Mutating an antibody Fv against an XRE family regulator

The target is an XRE family transcriptional regulator from Actinomycetes, possibly just one domain of the protein. The site lies on its helices and adjoining loops, and mixes charged side chains with small or nonpolar ones.

Target sequence: MPENPSPVKAARSRAGLRQADLAAAVGVSRQTVVSLERGDYAPSVYLAIRIARALSSSVEELFPLPEEH

Starting Fv: VH: QVQLQESGPGLVKPSETLSLTCTVSGYSISNINNWNWIRQPFGKGLEWMGYILSEEPPLFNPSLKNRVTISRDTSKNQFSLKLSSVTAADTAVYYCARLRADDQPGYWGQGTTVTVSS VL: DIQMTQSPSSLSASVGDRVTITCRASQDIDYQLNWYQQKPGKAPKLLIYYASNLESGVPSRFSGSGSGTDYTFTISSLQPEDIATYFCQQDEDASVTFGGGTKLEIK

Predicted starting complex, target first:
Amino acid sequence: MPENPSPVKAARSRAGLRQADLAAAVGVSRQTVVSLERGDYAPSVYLAIRIARALSSSVEELFPLPEEH
Amino acid sequence: QVQLQESGPGLVKPSETLSLTCTVSGYSISNINNWNWIRQPFGKGLEWMGYILSEEPPLFNPSLKNRVTISRDTSKNQFSLKLSSVTAADTAVYYCARLRADDQPGYWGQGTTVTVSS
Amino acid sequence: DIQMTQSPSSLSASVGDRVTITCRASQDIDYQLNWYQQKPGKAPKLLIYYASNLESGVPSRFSGSGSGTDYTFTISSLQPEDIATYFCQQDEDASVTFGGGTKLEIK
């Protein structure tokens, strides 16, 4: 079964950026982008803002609060 | 369908600036994507020159970075290459390309030959 | 900067032969490796991405494998239309780096 991509992965893929491209744009390693897209890592506020700008999106769209129920 | 096409002079004199344009059809370059210039001297390998993403700073091959400018014109759906201070070593086929990223396919222009000669 | 060393630089084989080309990266590239075919007078064509995934429309005789620093491209049974130069290219960092190419000819 295909896995639902994280909002970051979905937005990056639509934008046609390789993981290395996003990593370079926001000043992190490609491995950091891998971890973000897997959900292993919540970024700092400043990193989240840089990612949102690089993807022409918003922090709320890319990093939504999880459902509590 | 997305198509890329190179255009520009095929002959450039030494010490002058090589100037090429890539016209993109079937896709708006104002979307975020990787837009590359890649060259290939005759009988030799491929050399990446640099790329421009939508609103991000361009990235250039370090061996060329002080001679290369890449820009885009969204009103004409084009991106362009300038290579300053050319020598005979800059004679090559020049390609514009979008490289594959995840589920976004890549596309290459057919290439244009530029000869640097007196 | 990540350097790609491709071997052999040229190769001659008969129709039906199994052909193997290798690329070695100067550092671990975590499967971020693509393979291209370039026929004379034409632009490169992507065959394989992410080390082993076949691009749409590419015949199944083409395959890729490897991990870490060492990657292999294979044609299981060489066909006459496979005469071309083959290149690897890494995606681990944003700087695009190609291997030196392998010119494949038919005996």
């Amino acid at each position: 079964m295909p896995e639902n991509p994280s909002p970051v992965k979905a937005a990056r893929s639509r934008a046609g950026l390789r993981q290395a491209d996003l990593a370079a744009a926001v000043g992190v390693s490609r491995q950091t982008v891998v971890s973000l897209e897997r959900g292993d890592y919540a970024p700092s506020v400043y990193l989240a803002i840089r990612i949102a700008r690089a993807l022409s999106s918003s922090v709320e769209e890319l990093f939504p609060l999880p459902e509590e129920h | 369908q997305v198509q890329l096409q190179e255009s520009g002079p095929g002959l450039v004199k030494p010490s002058e600036t090589l100037s090429l344009t890539c016209t993109v059809s079937g896709y708006s370059i104002s979307n975020i994507n990787n837009w590359n210039w890649i060259r290939q001297p005759f009988g030799k390998g491929l050399e990446w020159m640099g790329y421009i993403l939508s609103e991000e700073p361009p990235l250039f091959n370090p061996s060329l970075k002080n001679r290369v400018t890449i820009s885009r014109d969204t009103s004409k759906n084009q991106f362009s290459l300038k290579l300053s201070s050319v020598t005979a070593a800059d004679t090559a086929v020049y390609y514009c390309a979008r490289l594959r990223a995840d589920d976004q396919p890549g596309y290459w222009g057919q290439g244009t030959t530029v000869t640097v000669s007196s | 900067d990540i350097q790609m060393t491709q071997s052999p630089s040229s190769l001659s084989a008969s129709v039906g032969d199994r052909v193997t080309i290798t690329c070695r990266a100067s550092q671990d590239i975590d499967y971020q490796l693509n393979w291209y075919q370039q026929k004379p007078g034409k632009a490169p064509k992507l065959l394989i991405y992410y080390a082993s995934n076949l691009e749409s429309g590419v015949p199944s005789r083409f395959s890729g494998s490897g991990s870490g620093t060492d990657y292999t491209f294979t044609i299981s049974s060489l066909q006459p239309e496979d005469i071309a130069t083959y290149f690897c290219q890494q995606d681990e960092d944003a700087s695009v780096t190609f291997g030196g190419g392998t010119k494949l000819e038919i005996k």

Numbering is sequential along each chain. Antibody residues are labelled HC (heavy chain) or LC (light chain), and unlabelled residues belong to the target. All structures and effects on binding come from a computer model, not from measurement. Each candidate is built from, and compared with, the best design so far, the incumbent.

1. HC Asn33 to Met, LC Asp91 to Met, LC Asp93 to Glu and LC Ala94 to Gly: predicted binding is greatly reduced. The model cannot place this candidate reliably, so its contacts are unknown. In the starting design, HC Asn33 rests on Gly16 and LC Asp91 forms a salt bridge with Arg18. Methionine cannot supply that charge, but any of the four mutations could be responsible.

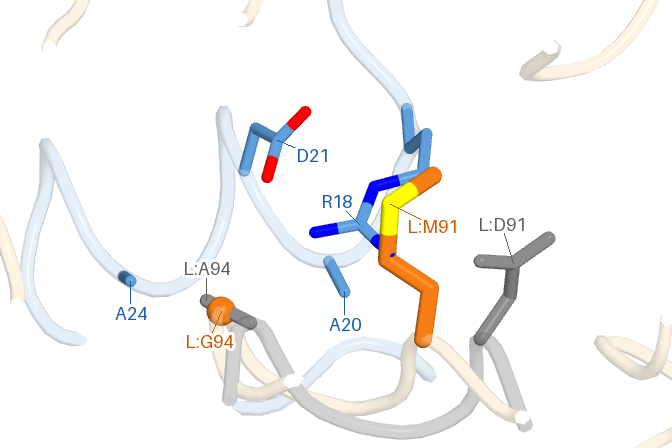
LC Asp91 to Met and LC Ala94 to Gly near Arg18, Ala20, Asp21 and Ala24, overlaid on the earlier pose, with old side chains gray, new ones orange and target residues blue. Here and below, any dashes link polar atoms that lie close in one sampled model; the text goes by what most predictions agree on, which may be fewer bonds.

2. HC Leu53 to Ile and LC Asp93 to Ser improve the modelled interface, and both carry forward. HC Ile53 packs against Leu17 as leucine does, LC Ser93 still only grazes Ala20, and HC Gln104 gains a hydrogen bond to the Arg14 backbone. The mutated residues keep the same partners, so their contacts do little to explain the gain.

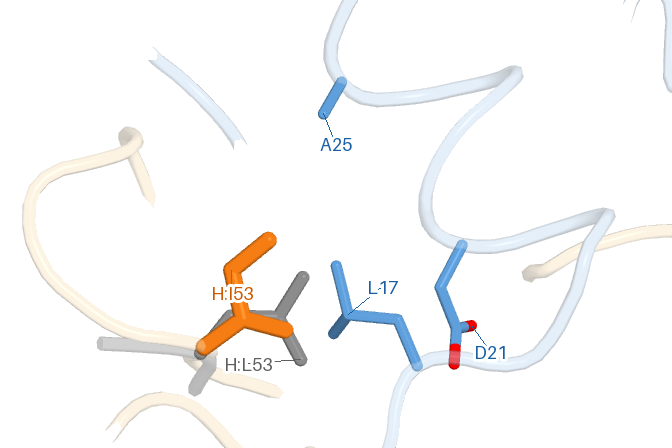
HC Leu53 to Ile, with Leu17, Asp21 and Ala25.

3. With HC Asn33 to His, HC Ile53 to Leu, HC Gln104 to Pro and LC Glu92 to Lys, the predicted effect is strongly negative. No dependable pose emerges. Proline cannot donate the hydrogen bond that HC Gln104 makes to Arg14, and lysine puts a positive charge where LC Glu92 pairs with Arg30. Both are plausible causes.

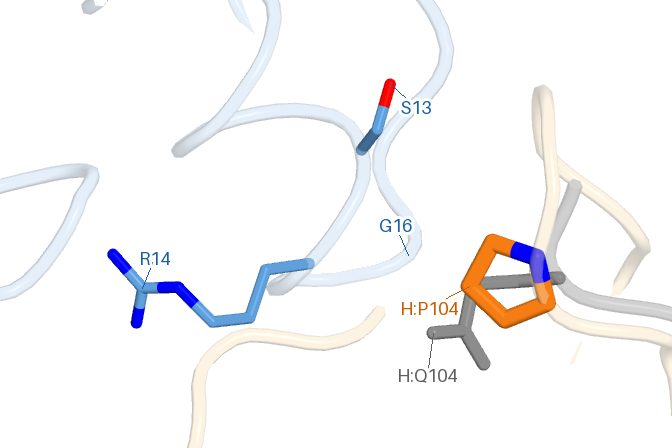
HC Gln104 to Pro, with Ser13, Arg14 and Gly16.

4. HC Ile32 to Phe, HC Tyr51 to Lys, HC Glu56 to Tyr and HC Gln104 to Glu are predicted to weaken binding. HC Phe32 trades packing on Ala15, Leu17 and Leu55 for Gly16. HC Lys51 replaces a hydrogen bond to Asp21 with a salt bridge, but sits near the like-charged Arg18. HC Glu104 loses the Arg14 backbone bond, and HC Asn34 its bond to the Gly16 backbone. New contacts, including HC Tyr56 against Ala25 and Ala54, apparently fail to compensate.

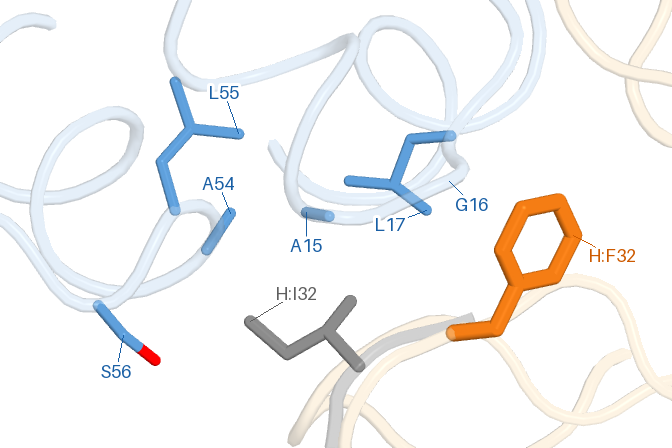
HC Ile32 to Phe, with Ala15, Gly16, Leu17, Ala54, Leu55 and Ser56.

5. After HC Ile53 to Tyr and LC Asp91 to Trp, the Fv is much less likely to bind, by the model. Its placement is uncertain. Large rings replace a compact contact with Leu17 and the salt bridge to Arg18, so crowding at either position could be the problem.

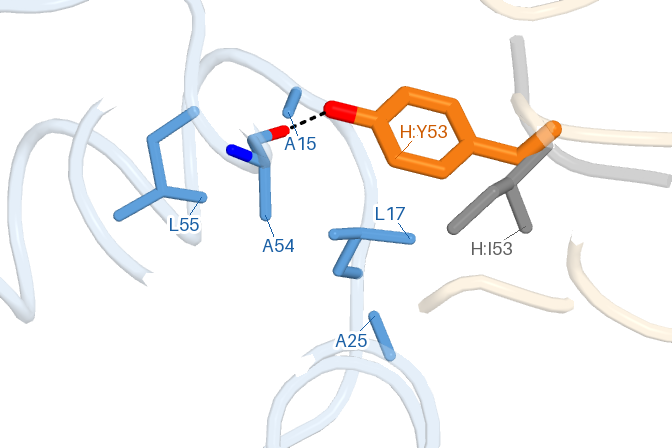
HC Ile53 to Tyr, with Ala15, Leu17, Ala25, Ala54 and Leu55.

6. HC Asn33 to Asp and HC Leu99 to Pro: the modelled interface deteriorates. There is no trustworthy pose to inspect. The first mutation adds charge beside Gly16. HC Leu99 only brushes Arg18, so any harm from proline may come through the shape of CDR-H3.

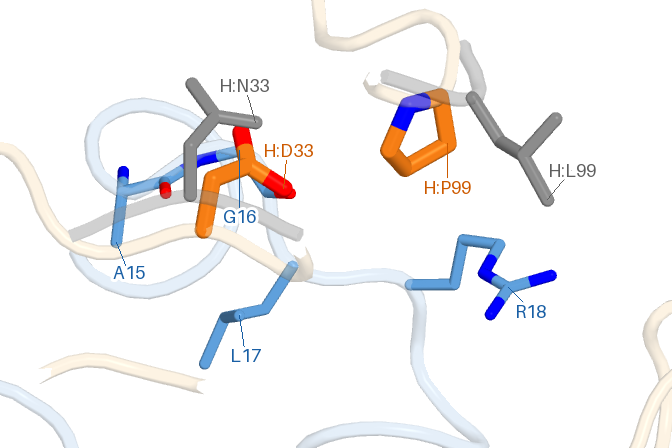
HC Asn33 to Asp and HC Leu99 to Pro, overlaid on the earlier pose near Ala15, Gly16, Leu17 and Arg18.

7. HC Asn33 to Arg with HC Asp102 to Ala sharply reduces predicted binding. The model settles on no clear arrangement. In the incumbent, HC Asp102 makes a salt bridge with Arg12 and a hydrogen bond to Ser13, and alanine's methyl can do neither. A long, charged arginine by Gly16 may also contribute.

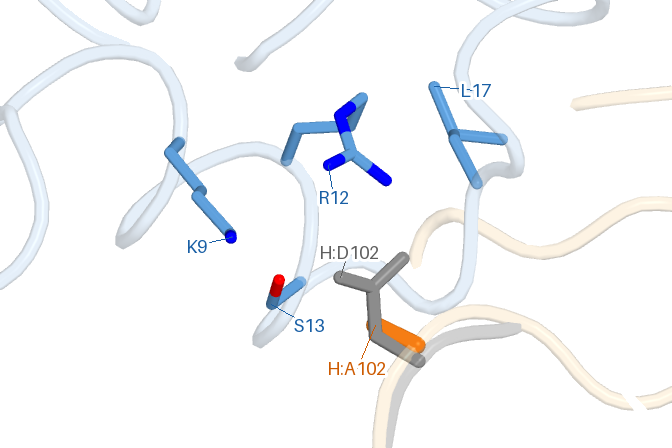
HC Asp102 to Ala, overlaid on the earlier pose near Lys9, Arg12, Ser13 and Leu17.

8. HC Asn33 to Tyr, on its own, leaves predicted binding essentially unchanged. Tyrosine keeps the Gly16 contact and adds packing and a backbone-to-backbone hydrogen bond with Ala15, while HC Gln104 loses its bond to Arg14. These may cancel out. The position evidently has room for a ring, but the incumbent keeps asparagine.

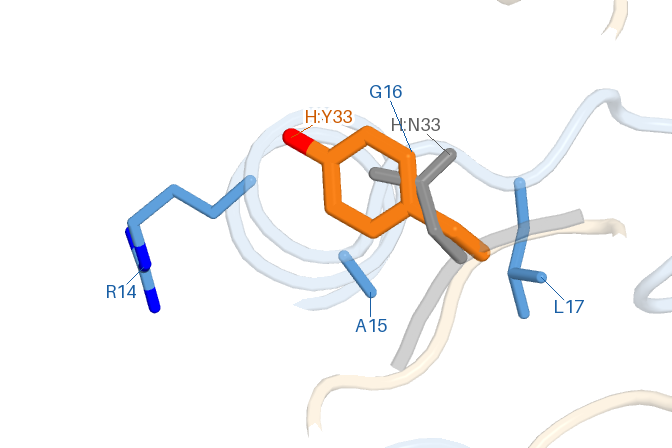
HC Asn33 to Tyr, with Arg14, Ala15, Gly16 and Leu17.

9. For HC Asp102 to Ala plus LC Glu92 to Tyr, the predicted effect is heavily negative. The binding mode is unresolved. The mutations remove the acidic partners of Arg12 and Arg30, which suggests that these salt bridges matter, though it does not show how much each contributes.

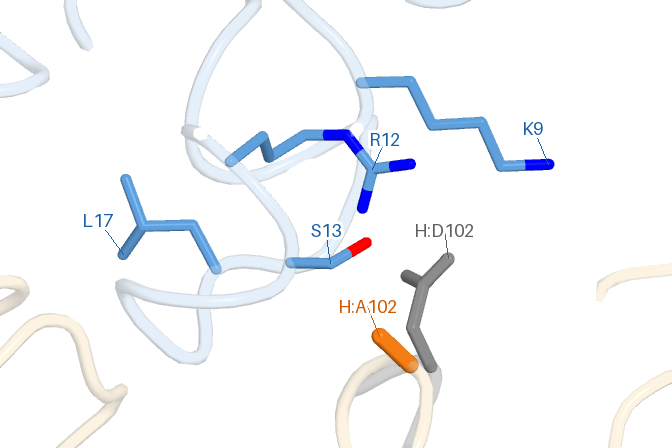
HC Asp102 to Ala, superimposed on the earlier pose beside Lys9, Arg12, Ser13 and Leu17.

10. HC Ile53 to Thr, HC Leu59 to Val, LC Gln89 to Arg and LC Ser93 to Asp are predicted to weaken binding greatly. The model finds no convincing pose. Threonine offers Leu17 less nonpolar surface, and LC Arg89 brings positive charge to a position near Arg18. The other two positions only skim Ala24 and Ala20.

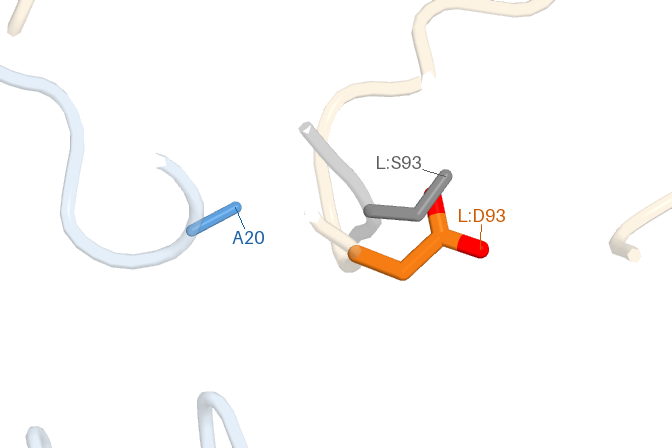
LC Ser93 to Asp, overlaid on the earlier pose near Ala20.

11. HC Pro57 to Ile: predicted binding is improved, and the mutation joins the incumbent. Proline has no consistent target contact, whereas isoleucine packs on Ala25, and HC Ile53 now also lies against Asp21. Covering a small helix residue with a nonpolar side chain probably helps, as might a more flexible loop. The gain comes despite lost contacts with Leu55, Gly16 and Arg14 elsewhere.

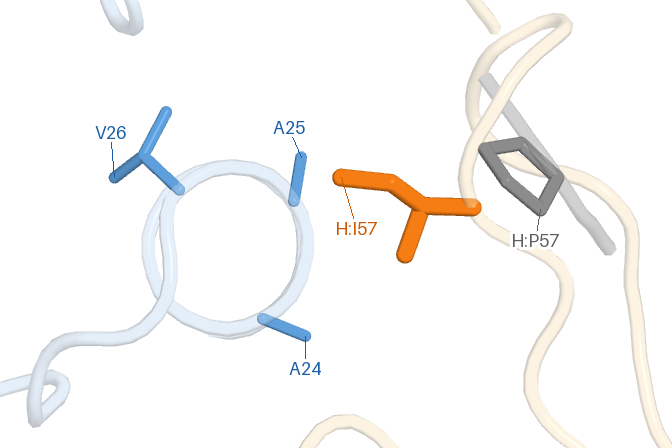
HC Pro57 to Ile, with Ala24, Ala25 and Val26.

12. HC Asn34 to Ser, HC Tyr51 to Lys, HC Ile53 to Leu and HC Ile57 to Leu make the Fv less likely to bind, by the model. HC Ser34 bonds to Asp21 instead of the Gly16 backbone, and HC Lys51 again pairs with Asp21 uncomfortably close to Arg18. HC Leu57 keeps its Ala25 contact, but HC Leu53 does not, and HC Gln104 lets go of the Ser13 backbone. The lost backbone bonds and charge repulsion are reasonable suspects.

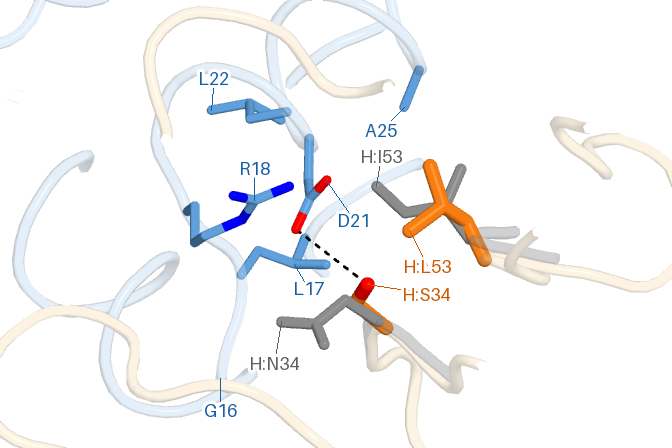
HC Ile53 to Leu and HC Asn34 to Ser, with Gly16, Leu17, Arg18, Asp21, Leu22 and Ala25.

13. With HC Ile32 to Leu, HC Ser54 to Thr, HC Ala101 to Ser and LC Asp91 to Gly, the modelled interface improves, and all four are kept. HC Ser101 gives up packing on Leu17 but adds a hydrogen bond to the Gly16 backbone. HC Leu32 shifts from Leu17 and Ala54 to Ala15, HC Asn33 bonds backbone to backbone with Ala15, and HC Ile57 reaches Ala54. HC position 54 makes no lasting contact, and LC Asp91 already lacks its salt bridge in the incumbent, so glycine may cost little. The extra hydrogen bonds could explain the gain, though no mutation is isolated.

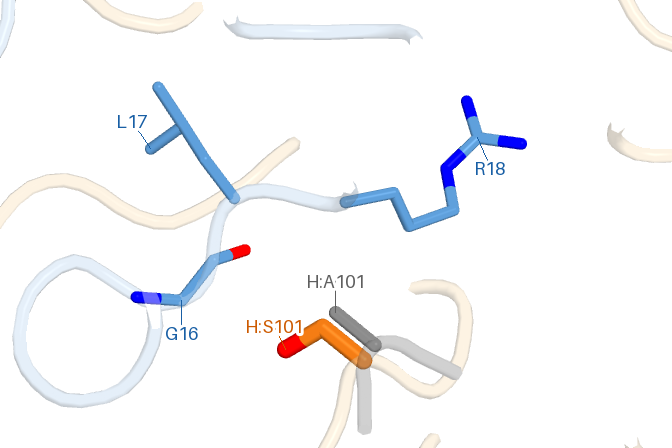
HC Ala101 to Ser, with Gly16, Leu17 and Arg18.

14. HC Tyr51 to Arg and HC Gln104 to Asp reduce predicted binding severely. The pose is too uncertain to read. Arginine may meet the same repulsion from Arg18 as lysine, and aspartate lacks the amide with which HC Gln104 can donate hydrogen bonds to the Ser13 and Arg14 backbone.

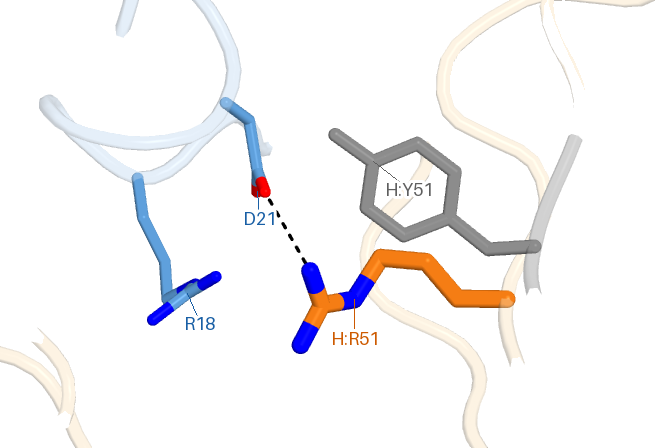
HC Tyr51 to Arg, with Arg18 and Asp21.

15. HC Asn34 to Phe alone has a large negative predicted effect. The model cannot position the complex with confidence. Phenylalanine cannot make asparagine's hydrogen bond to the Gly16 backbone and is much bulkier, so this position probably needs a compact polar group.

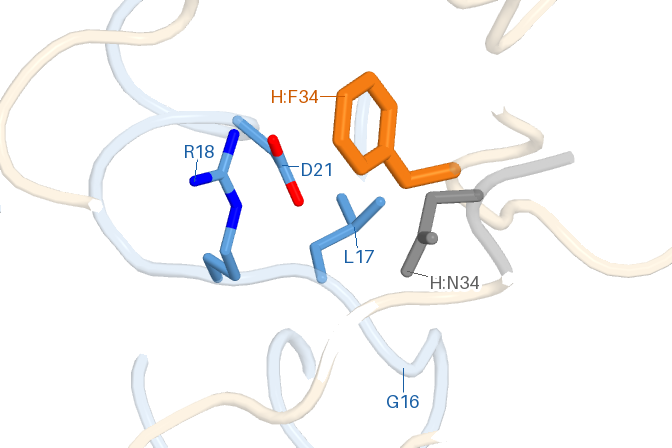
HC Asn34 to Phe, with Gly16, Leu17, Arg18 and Asp21.

16. HC Arg100 to Gly with LC Gly91 to Asp: the modelled interface deteriorates badly. Both positions remain at the fringe of Arg18, and the original salt bridge does not return. HC Asn34 switches from Gly16 to Asp21, and HC Leu32 and HC Asn33 lose their hold on Ala15, although HC Asp103 gains a bond to Ser13. The damage looks indirect, perhaps because glycine loosens CDR-H3.

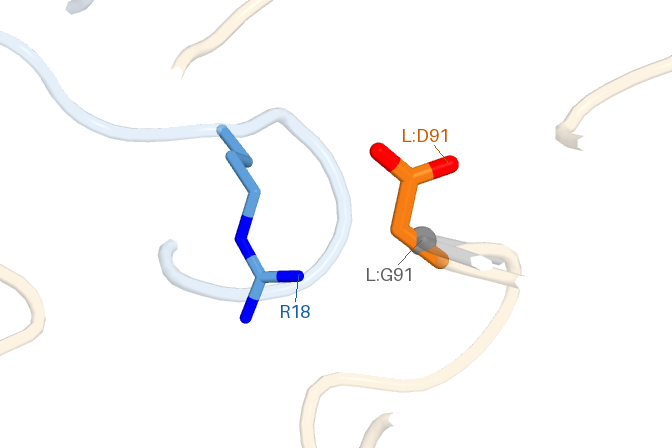
LC Gly91 to Asp, with Arg18.

Candidate 13 is the best overall, carrying the mutations from candidates 2 and 11 along with its own. Its predicted binding is far better than the starting design's, though the model is only moderately confident in the interface.

Final Fv: VH: QVQLQESGPGLVKPSETLSLTCTVSGYSISNLNNWNWIRQPFGKGLEWMGYIITEEIPLFNPSLKNRVTISRDTSKNQFSLKLSSVTAADTAVYYCARLRSDDQPGYWGQGTTVTVSS VL: DIQMTQSPSSLSASVGDRVTITCRASQDIDYQLNWYQQKPGKAPKLLIYYASNLESGVPSRFSGSGSGTDYTFTISSLQPEDIATYFCQQGESASVTFGGGTKLEIK

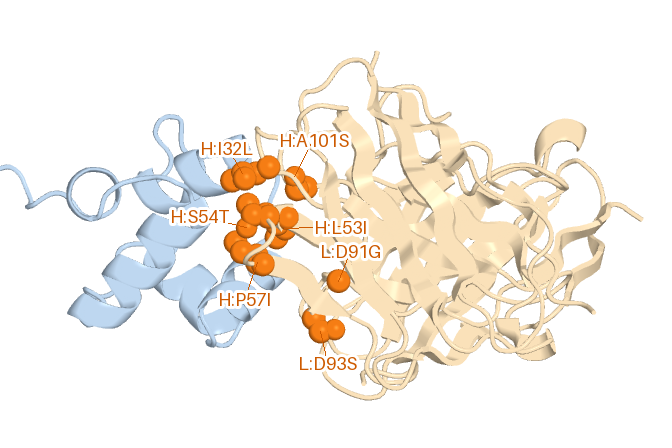
The final complex, with the target pale blue, the Fv pale orange and side chains that differ from the start as orange spheres.

The predictions favor a binder that hydrogen bonds to the target backbone from Ser13 to Gly16, using neutral polar residues: HC Asn34, HC Ser101 and HC Gln104. They also favor acids opposite two arginines, HC Asp102 for Arg12 and LC Asp30 and LC Glu92 for Arg30, plus the uncharged HC Tyr51 for Asp21. Aliphatic side chains suit the nonpolar patches: HC Leu32 on Ala15, HC Ile53 on Leu17 and HC Ile57 on Ala25 and Ala54. An acid at LC position 91 is dispensable, and HC position 33 accepts tyrosine.

The clearest thing to avoid, by the model, is a bulky nonpolar residue at HC position 34. On weaker evidence, since the mutations come in groups, the predictions also disfavor positive charge near Arg18, loss of the acids facing Arg12 and Arg30, and proline or glycine substitutions in CDR-H3.